Biochemist: The target is the molybdopterin synthase sulfur carrier subunit from Bacteria, and the binder is a nanobody. Both are numbered sequentially along the chains shown.
Target: MKNKVLFFGILEDIVGSKELIISESNSSDELLKNIKKQYPELENKTFQIAVNQQIINTNTTLNDGDEIALLPPFAGG
Starting nanobody: EVQLVESGGGLVQTGDSLRLSCAASGSVSSDDAMAWFRQAPGKQRELVARVVYSRYTQYADFAKVRFTISRDTAKQTVYLQMSSLRPEDTAVYYCAVLKITRAYWGQGTQVTVSS

Predicted starting complex, target first:
Amino acid sequence: MKNKVLFFGILEDIVGSKELIISESNSSDELLKNIKKQYPELENKTFQIAVNQQIINTNTTLNDGDEIALLPPFAGG
Amino acid sequence: EVQLVESGGGLVQTGDSLRLSCAASGSVSSDDAMAWFRQAPGKQRELVARVVYSRYTQYADFAKVRFTISRDTAKQTVYLQMSSLRPEDTAVYYCAVLKITRAYWGQGTQVTVSS
């Protein structure tokens, strides 16, 4: 299982890339855990996550080829 | 500085559709979020939908099935297509441009849904 993960704004700067390919994650929570293990500075940042262009607020099952985006937060809540 | 003008509101009947439009003037980047909020009498303003980076969408639970947000970045315009309208959708609908540090708001457009 492979998923492309896109990084926006300050998150791109922290990771040093616009995108990574992440393997062997079955859920959004598991994927985030794997990314934060590789990039610990992300533990200190607030961001939203989108799966296939839809912003999620709960743990979501991932399928092969799903596109993930990590998005900085915006004002207005 | 950003200024926002909403249009398309009005009085409609239950089950009708409406399309709201909001044109932004000033400095709006494709990286900014654009959003619709609403406020009914006696209630707090609530998110209806937003789009960030011109492609990632978020909807309130009440809007997920019946409303669609879209954005024309070239025109600096955001739309809200509302279908199957109900009396509880009666509210002032506000357009917003959301930047990381601050939000800009329109004056609002009234939507009234009669039974």
The structures and the changes in binding discussed here are all computed predictions, not measurements. The starting nanobody is the first incumbent. What does Y56L do to it?

Structural biologist: Y56 is in CDR2, and its ring lies against the target's F8, A50, Q53, I55, A69 and L71. The mutation is predicted to be strongly destabilizing, so Y56 stays. The model gives no dependable pose for L56, so there are no new contacts to read. Leucine is greasy but lacks the aromatic ring, which probably matters in a pocket touched on so many sides.

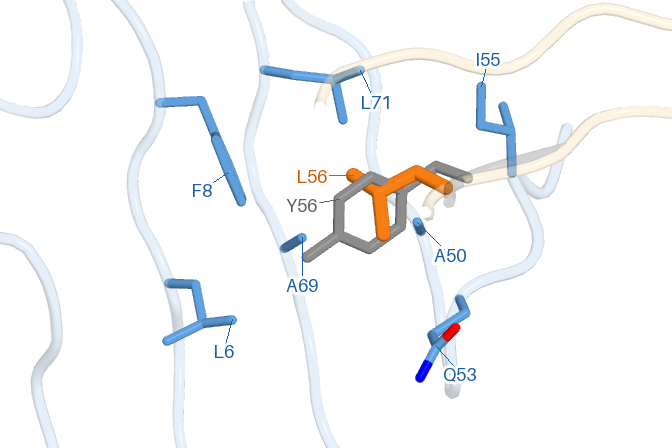
Close-up of Y56L, with the old side chain in gray, the new one in orange and target residues including F8, Q53, I55 and L71 in blue. Only one of the repeated predictions is pictured each time, with dashes for its possible hydrogen bonds; a bond that most other predictions lack is treated as absent in the text.

Biochemist: Next is Q58Y, also in CDR2. What does Q58 do in the incumbent?

Structural biologist: Its side chain hydrogen-bonds to the target's Q48 and rests on I55. Predicted affinity is much lower with tyrosine, and the incumbent is unchanged. Again no reliable pose comes out. A likely reason is size: tyrosine is bulkier than glutamine and may not fit the same space.

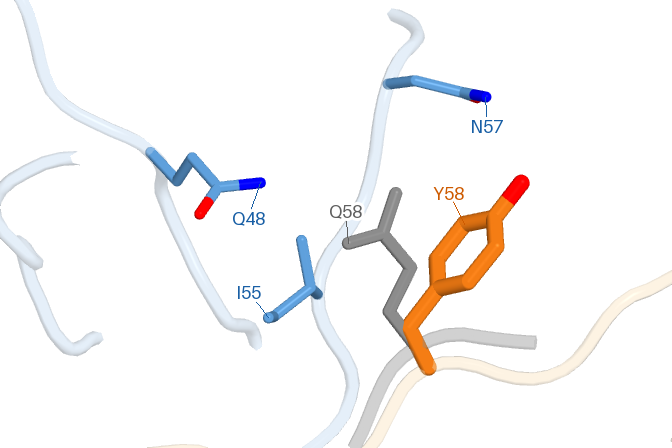
Close-up of Q58Y beside the target's Q48, I55 and N57.

Biochemist: And Y53S, at the CDR2 residue that covers the target's F8, L71, P72 and F74?

Structural biologist: That variant is predicted to be highly deleterious, and Y53 is kept. The pose of S53 can't be trusted. Serine is small and polar, so it presumably cannot cover a greasy patch that tyrosine spans.

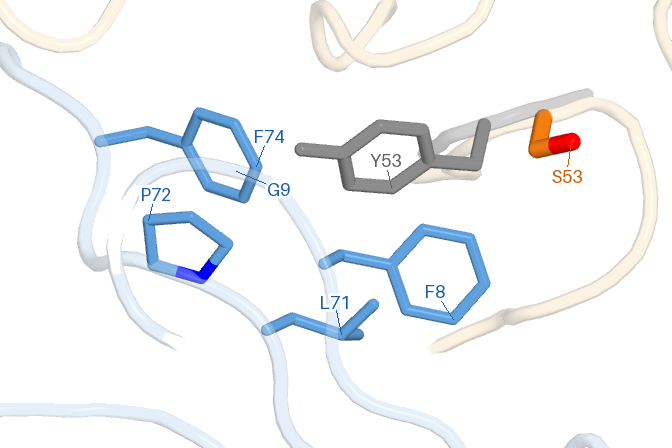
Close-up of Y53S near the target's F8, L71, P72 and F74.

Biochemist: R55 in CDR2 forms a salt bridge with the target's E67. What happens in R55T?

Structural biologist: The mutation is predicted to be harmful, though less drastically than the three before it. R55 remains. The model does not place T55 with confidence, but threonine has no charge, so it cannot pair with E67. That is the probable cost.

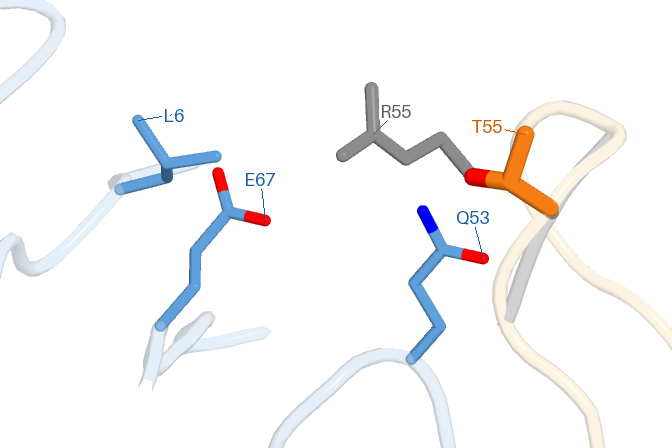
Close-up of R55T near the target's L6, Q53 and E67.

Biochemist: Now two mutations together, Y56Q/T57I. Y56 is the ring in the F8 and L71 pocket. What about T57?

Structural biologist: T57 contributes through its backbone, which hydrogen-bonds with the backbone of the target's Q53 and I55. The pair is predicted to destabilize the complex severely, and neither mutation is carried forward. No credible pose is available for either residue. Polar glutamine looks ill suited to the greasy pocket, but the variant cannot say how much of the loss belongs to T57I.

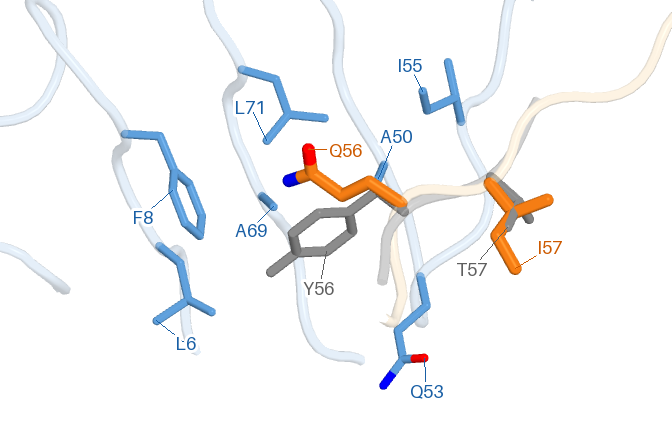
Close-up of Y56Q/T57I, laid onto the earlier design's pose, with target residues including F8, Q53, I55 and L71.

Biochemist: Q58I replaces the glutamine that bonds to Q48 and rests on I55. How does it fare?

Structural biologist: Very poorly: predicted affinity is far lower, and Q58 stays. The new side chain has no trustworthy position. Isoleucine could still suit I55, but it cannot hydrogen-bond to Q48. Taken with Q58Y, this suggests that the site needs both glutamine's size and its polar end.

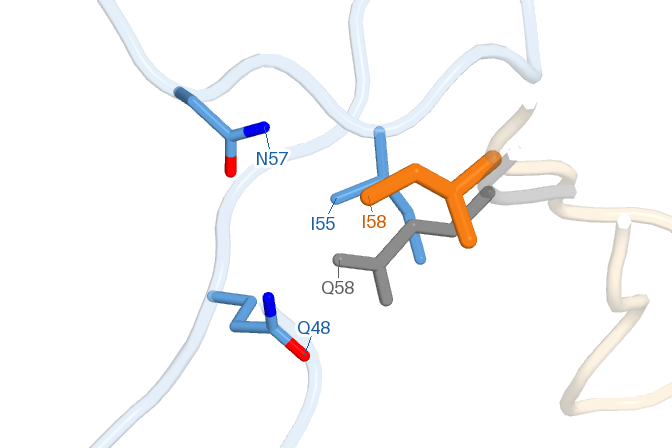
Close-up of Q58I beside the target's Q48, I55 and N57.

Biochemist: The next variant is A33G/Y53F. A33, in CDR1, touches the target's F74, and Y53 covers F8, L71, P72 and F74.

Structural biologist: Together they are predicted to be beneficial, and this variant becomes the incumbent, with G33 and F53. F53 keeps all four of the tyrosine's contacts, while G33 is only loosely near F74. In CDR3, L98 now rests on F74, and I100 on P72 and F74. The added greasy contact may explain the gain, but the two mutations came together, so neither can claim it.

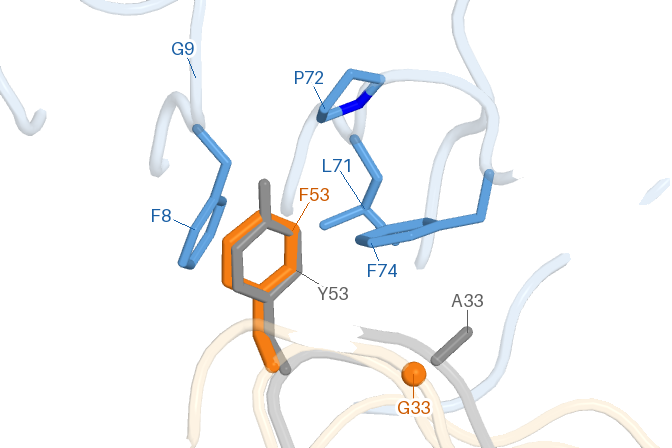
Close-up of A33G/Y53F near the target's F8, L71, P72 and F74.

Biochemist: On that new incumbent, what does Y56L do? Y56 still touches F8, A50, Q53, I55, A69 and L71.

Structural biologist: It is predicted to be deleterious, so the tyrosine stays. This time the model does place L56. It keeps every contact except A50, and the neighboring R55 no longer lies against Q53. The shortfall fits the loss of an aromatic ring that fills more of the pocket.

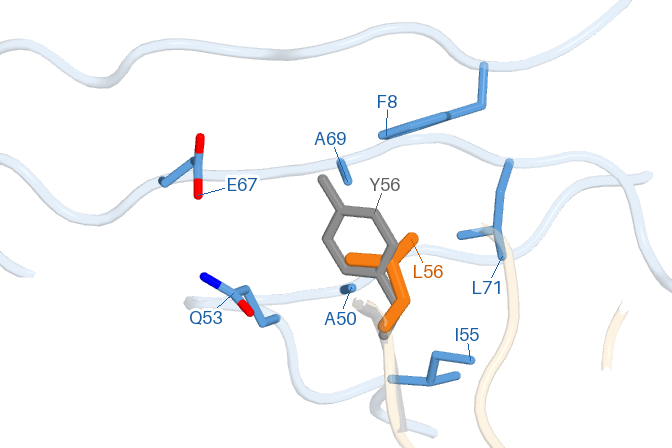
Close-up of Y56L in the G33/F53 background, with target residues including F8, A50, Q53 and L71.

Biochemist: R55G is next. In this incumbent, R55 lies against the target's Q53 as well as pairing with E67.

Structural biologist: The complex is predicted to be strongly destabilized, and R55 is retained. G55 has no dependable pose. Glycine has no side chain to offer, so both the charge pairing and the contact with Q53 should go.

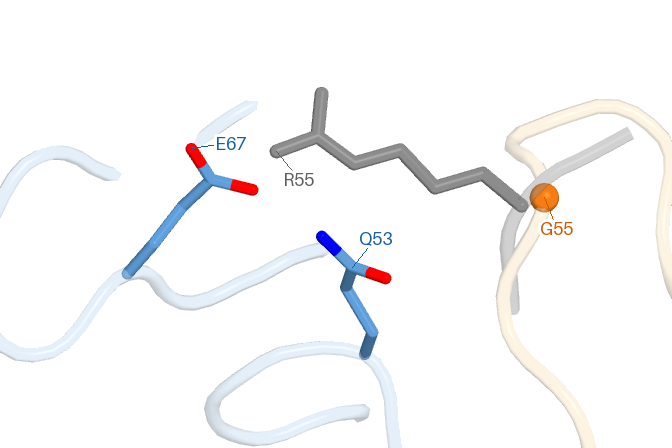
Close-up of R55G, laid onto the earlier design's pose, near the target's Q53 and E67.

Biochemist: What about F53L? F53 covers F8, L71, P72 and F74.

Structural biologist: Predicted affinity is higher, and the incumbent now carries G33 and L53. Locally the contacts shrink, since L53 touches only F8 and F74. Elsewhere, the framework residue F37 now reaches the target's G76, and L98 moves from F74 to A75. Leucine keeps the position greasy, but the contacts do not clearly explain why it does better than phenylalanine.

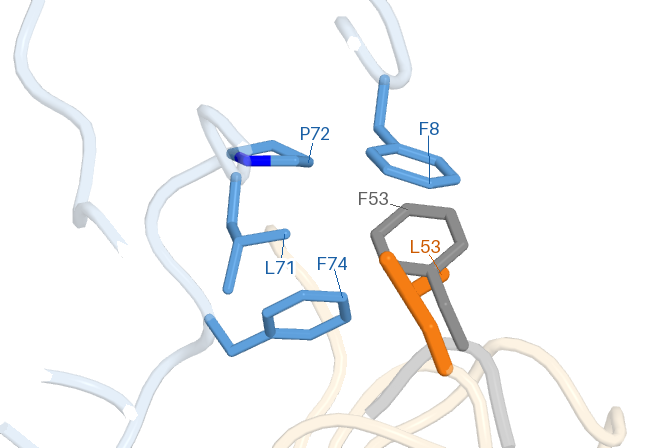
Close-up of F53L near the target's F8, L71, P72 and F74.

Biochemist: D31R reverses a charge in CDR1. D31 is only loosely near F74.

Structural biologist: That mutation is predicted to be harmful, and D31 stays. R31 comes near F8, G9 and F74 but makes no firm contact. None of those three is charged, so the new positive charge seems to find no partner there.

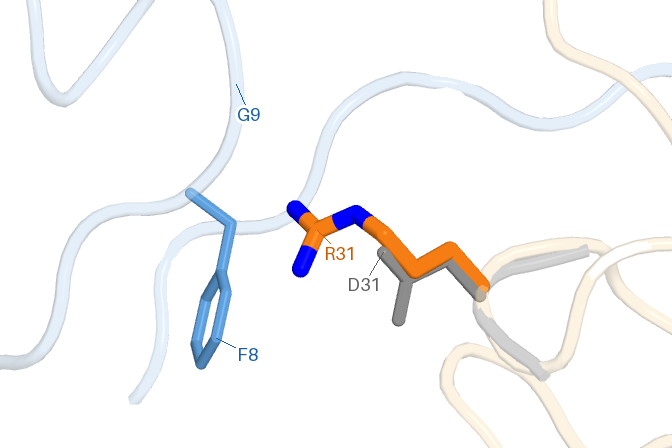
Close-up of D31R near the target's F8 and G9.

Biochemist: Then R50Q/A103S. R50, in CDR2, hovers near Q48, I55, F74, A75 and G77, and A103, in CDR3, is close to A75.

Structural biologist: The double variant is predicted to be highly destabilizing, so both residues revert. Q50 stays near only Q48 and I55, while S103 settles against A75. Glutamine is shorter and uncharged, which may cost some reach, but this variant cannot divide the loss between the two positions.

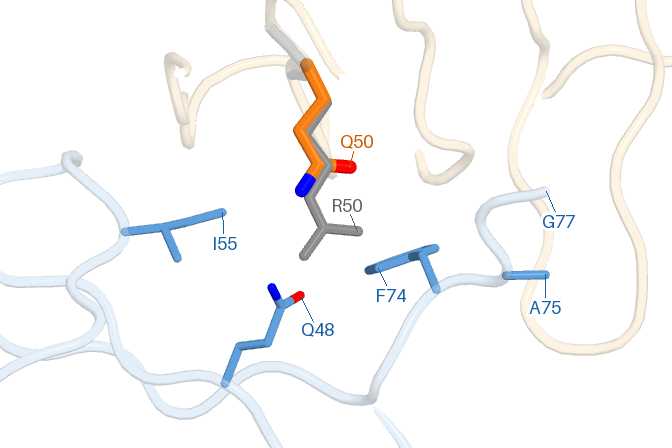
Close-up of R50Q, from the R50Q/A103S variant, with target residues including Q48, I55, F74 and G77.

Biochemist: L98S changes a CDR3 leucine that rests on A75. What follows?

Structural biologist: Predicted affinity is lower, and L98 is kept. S98 touches F74 and hydrogen-bonds to the backbone of A75. R50 also gains a hydrogen bond to the backbone of G77, and A103 now rests on A75. Against that, F37 loses G76 and L53 loses F74. The new polar contacts apparently do not make up for the lost greasy ones.

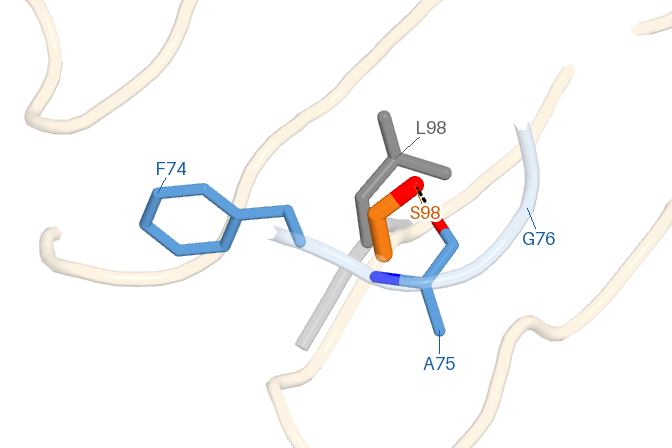
Close-up of L98S near the target's F74, A75 and G76.

Biochemist: R50H/V52Q changes two CDR2 residues: R50, loosely placed near Q48, I55, F74, A75 and G77, and V52, which lies against F74.

Structural biologist: This pair is predicted to be severely deleterious, and the incumbent stands. Neither new residue can be placed with confidence. Polar glutamine is probably a poor match for F74, but the share of each mutation is unknown.

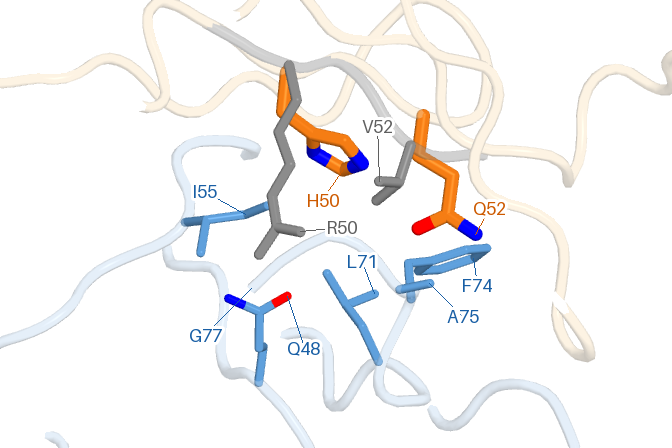
Close-up of R50H/V52Q, laid onto the earlier design's pose, with target residues including I55, F74, A75 and G77.

Biochemist: Now T57Q alone, at the residue whose backbone pairs with Q53 and I55.

Structural biologist: It is predicted to be very harmful, so T57 remains. Yet Q57 keeps the same backbone hydrogen bonds with both target residues. The listed contacts do not explain the loss.

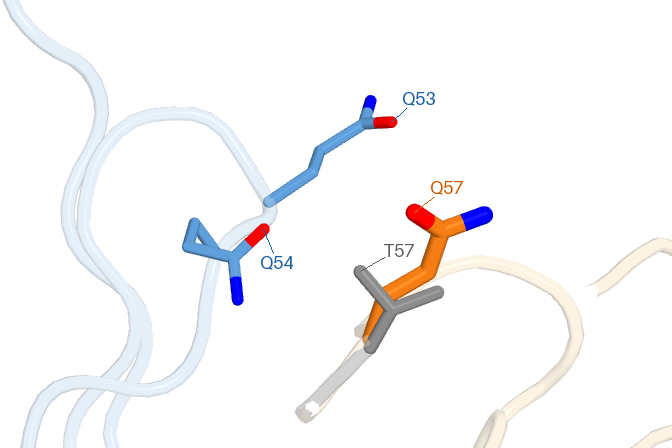
Close-up of T57Q near the target's Q53 and Q54.

Biochemist: And A103S on its own? A103 is only loosely near A75.

Structural biologist: The complex is predicted to be strongly destabilized, and A103 stays. S103 comes loosely near A75, G76 and G77, while F37 loses its contact with G76. Adding a polar group beside this tail may disturb the greasy packing. It also shows that A103S alone is enough for a large predicted loss, though R50Q's share in the earlier pair remains open.

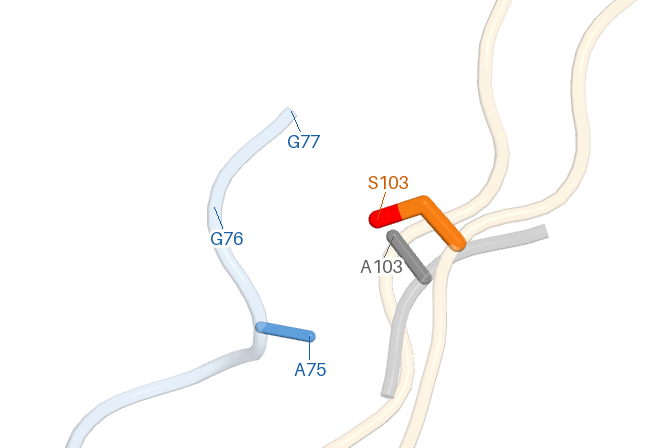
Close-up of A103S near the target's A75, G76 and G77.

Biochemist: T57Y puts an aromatic side chain at the position that pairs through its backbone with Q53 and I55.

Structural biologist: This mutation is predicted to be helpful, and Y57 joins G33 and L53 in the incumbent. The backbone hydrogen bonds are the same as before, so the contacts again leave the result unexplained.

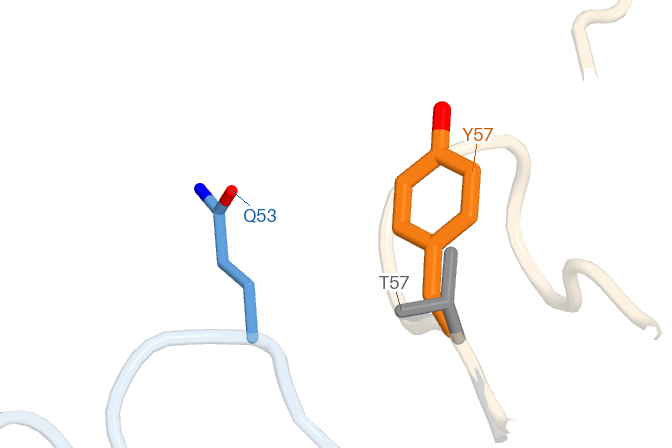
Close-up of T57Y near the target's Q53.

Biochemist: Which design is the overall best?

Structural biologist: It is the one carrying A33G, Y53L and T57Y, with a predicted affinity far higher than the start's. The model is moderately confident in its interface.
Final nanobody: EVQLVESGGGLVQTGDSLRLSCAASGSVSSDDGMAWFRQAPGKQRELVARVVLSRYYQYADFAKVRFTISRDTAKQTVYLQMSSLRPEDTAVYYCAVLKITRAYWGQGTQVTVSS

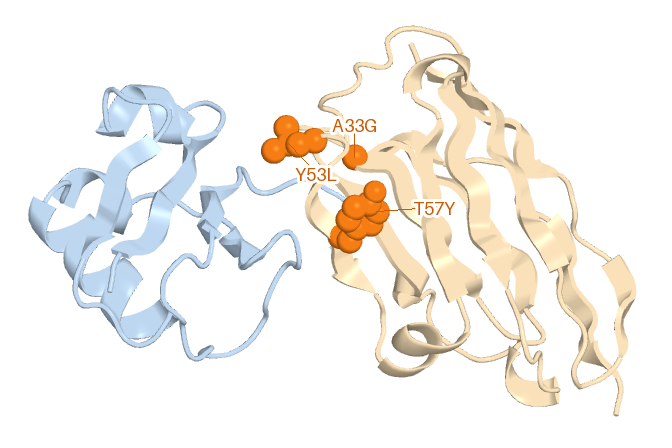
The whole final complex, with the target in pale blue, the binder in pale orange and the side chains that differ from the start as orange spheres.

Biochemist: So what does this target want from a binder?

Structural biologist: The predictions favor a largely greasy CDR2 and CDR3 surface with a few precise polar contacts. At 56 they favor tyrosine in the pocket formed by F8, A50, Q53, I55, A69 and L71. Leucine loses there in two backgrounds, and glutamine loses in company with T57I. At 53 they favor a greasy side chain against F8 and F74: leucine beats phenylalanine, and serine fails badly.

Biochemist: And the polar positions?

Structural biologist: At 55, keep arginine to pair with E67, since threonine and glycine both lose. At 58, keep glutamine, since tyrosine and isoleucine both cost a great deal. Position 57 pairs through its backbone, yet its side chain still matters: tyrosine is favored over threonine, and glutamine is strongly disfavored, for reasons the contacts do not show.

Biochemist: What about the target's tail, around F74 to G77?

Structural biologist: Keep leucine at 98 and alanine at 103, because serine is unfavorable at either. V52 against F74 and R50 nearby look worth keeping, but they changed only alongside other mutations, so that advice is tentative. So is glycine at 33, which arrived with Y53F. K99, whose backbone pairs with A75, and I100, which rests on P72 and F74, were never varied. Avoid arginine at 31, and avoid putting small polar side chains where the target offers a greasy surface.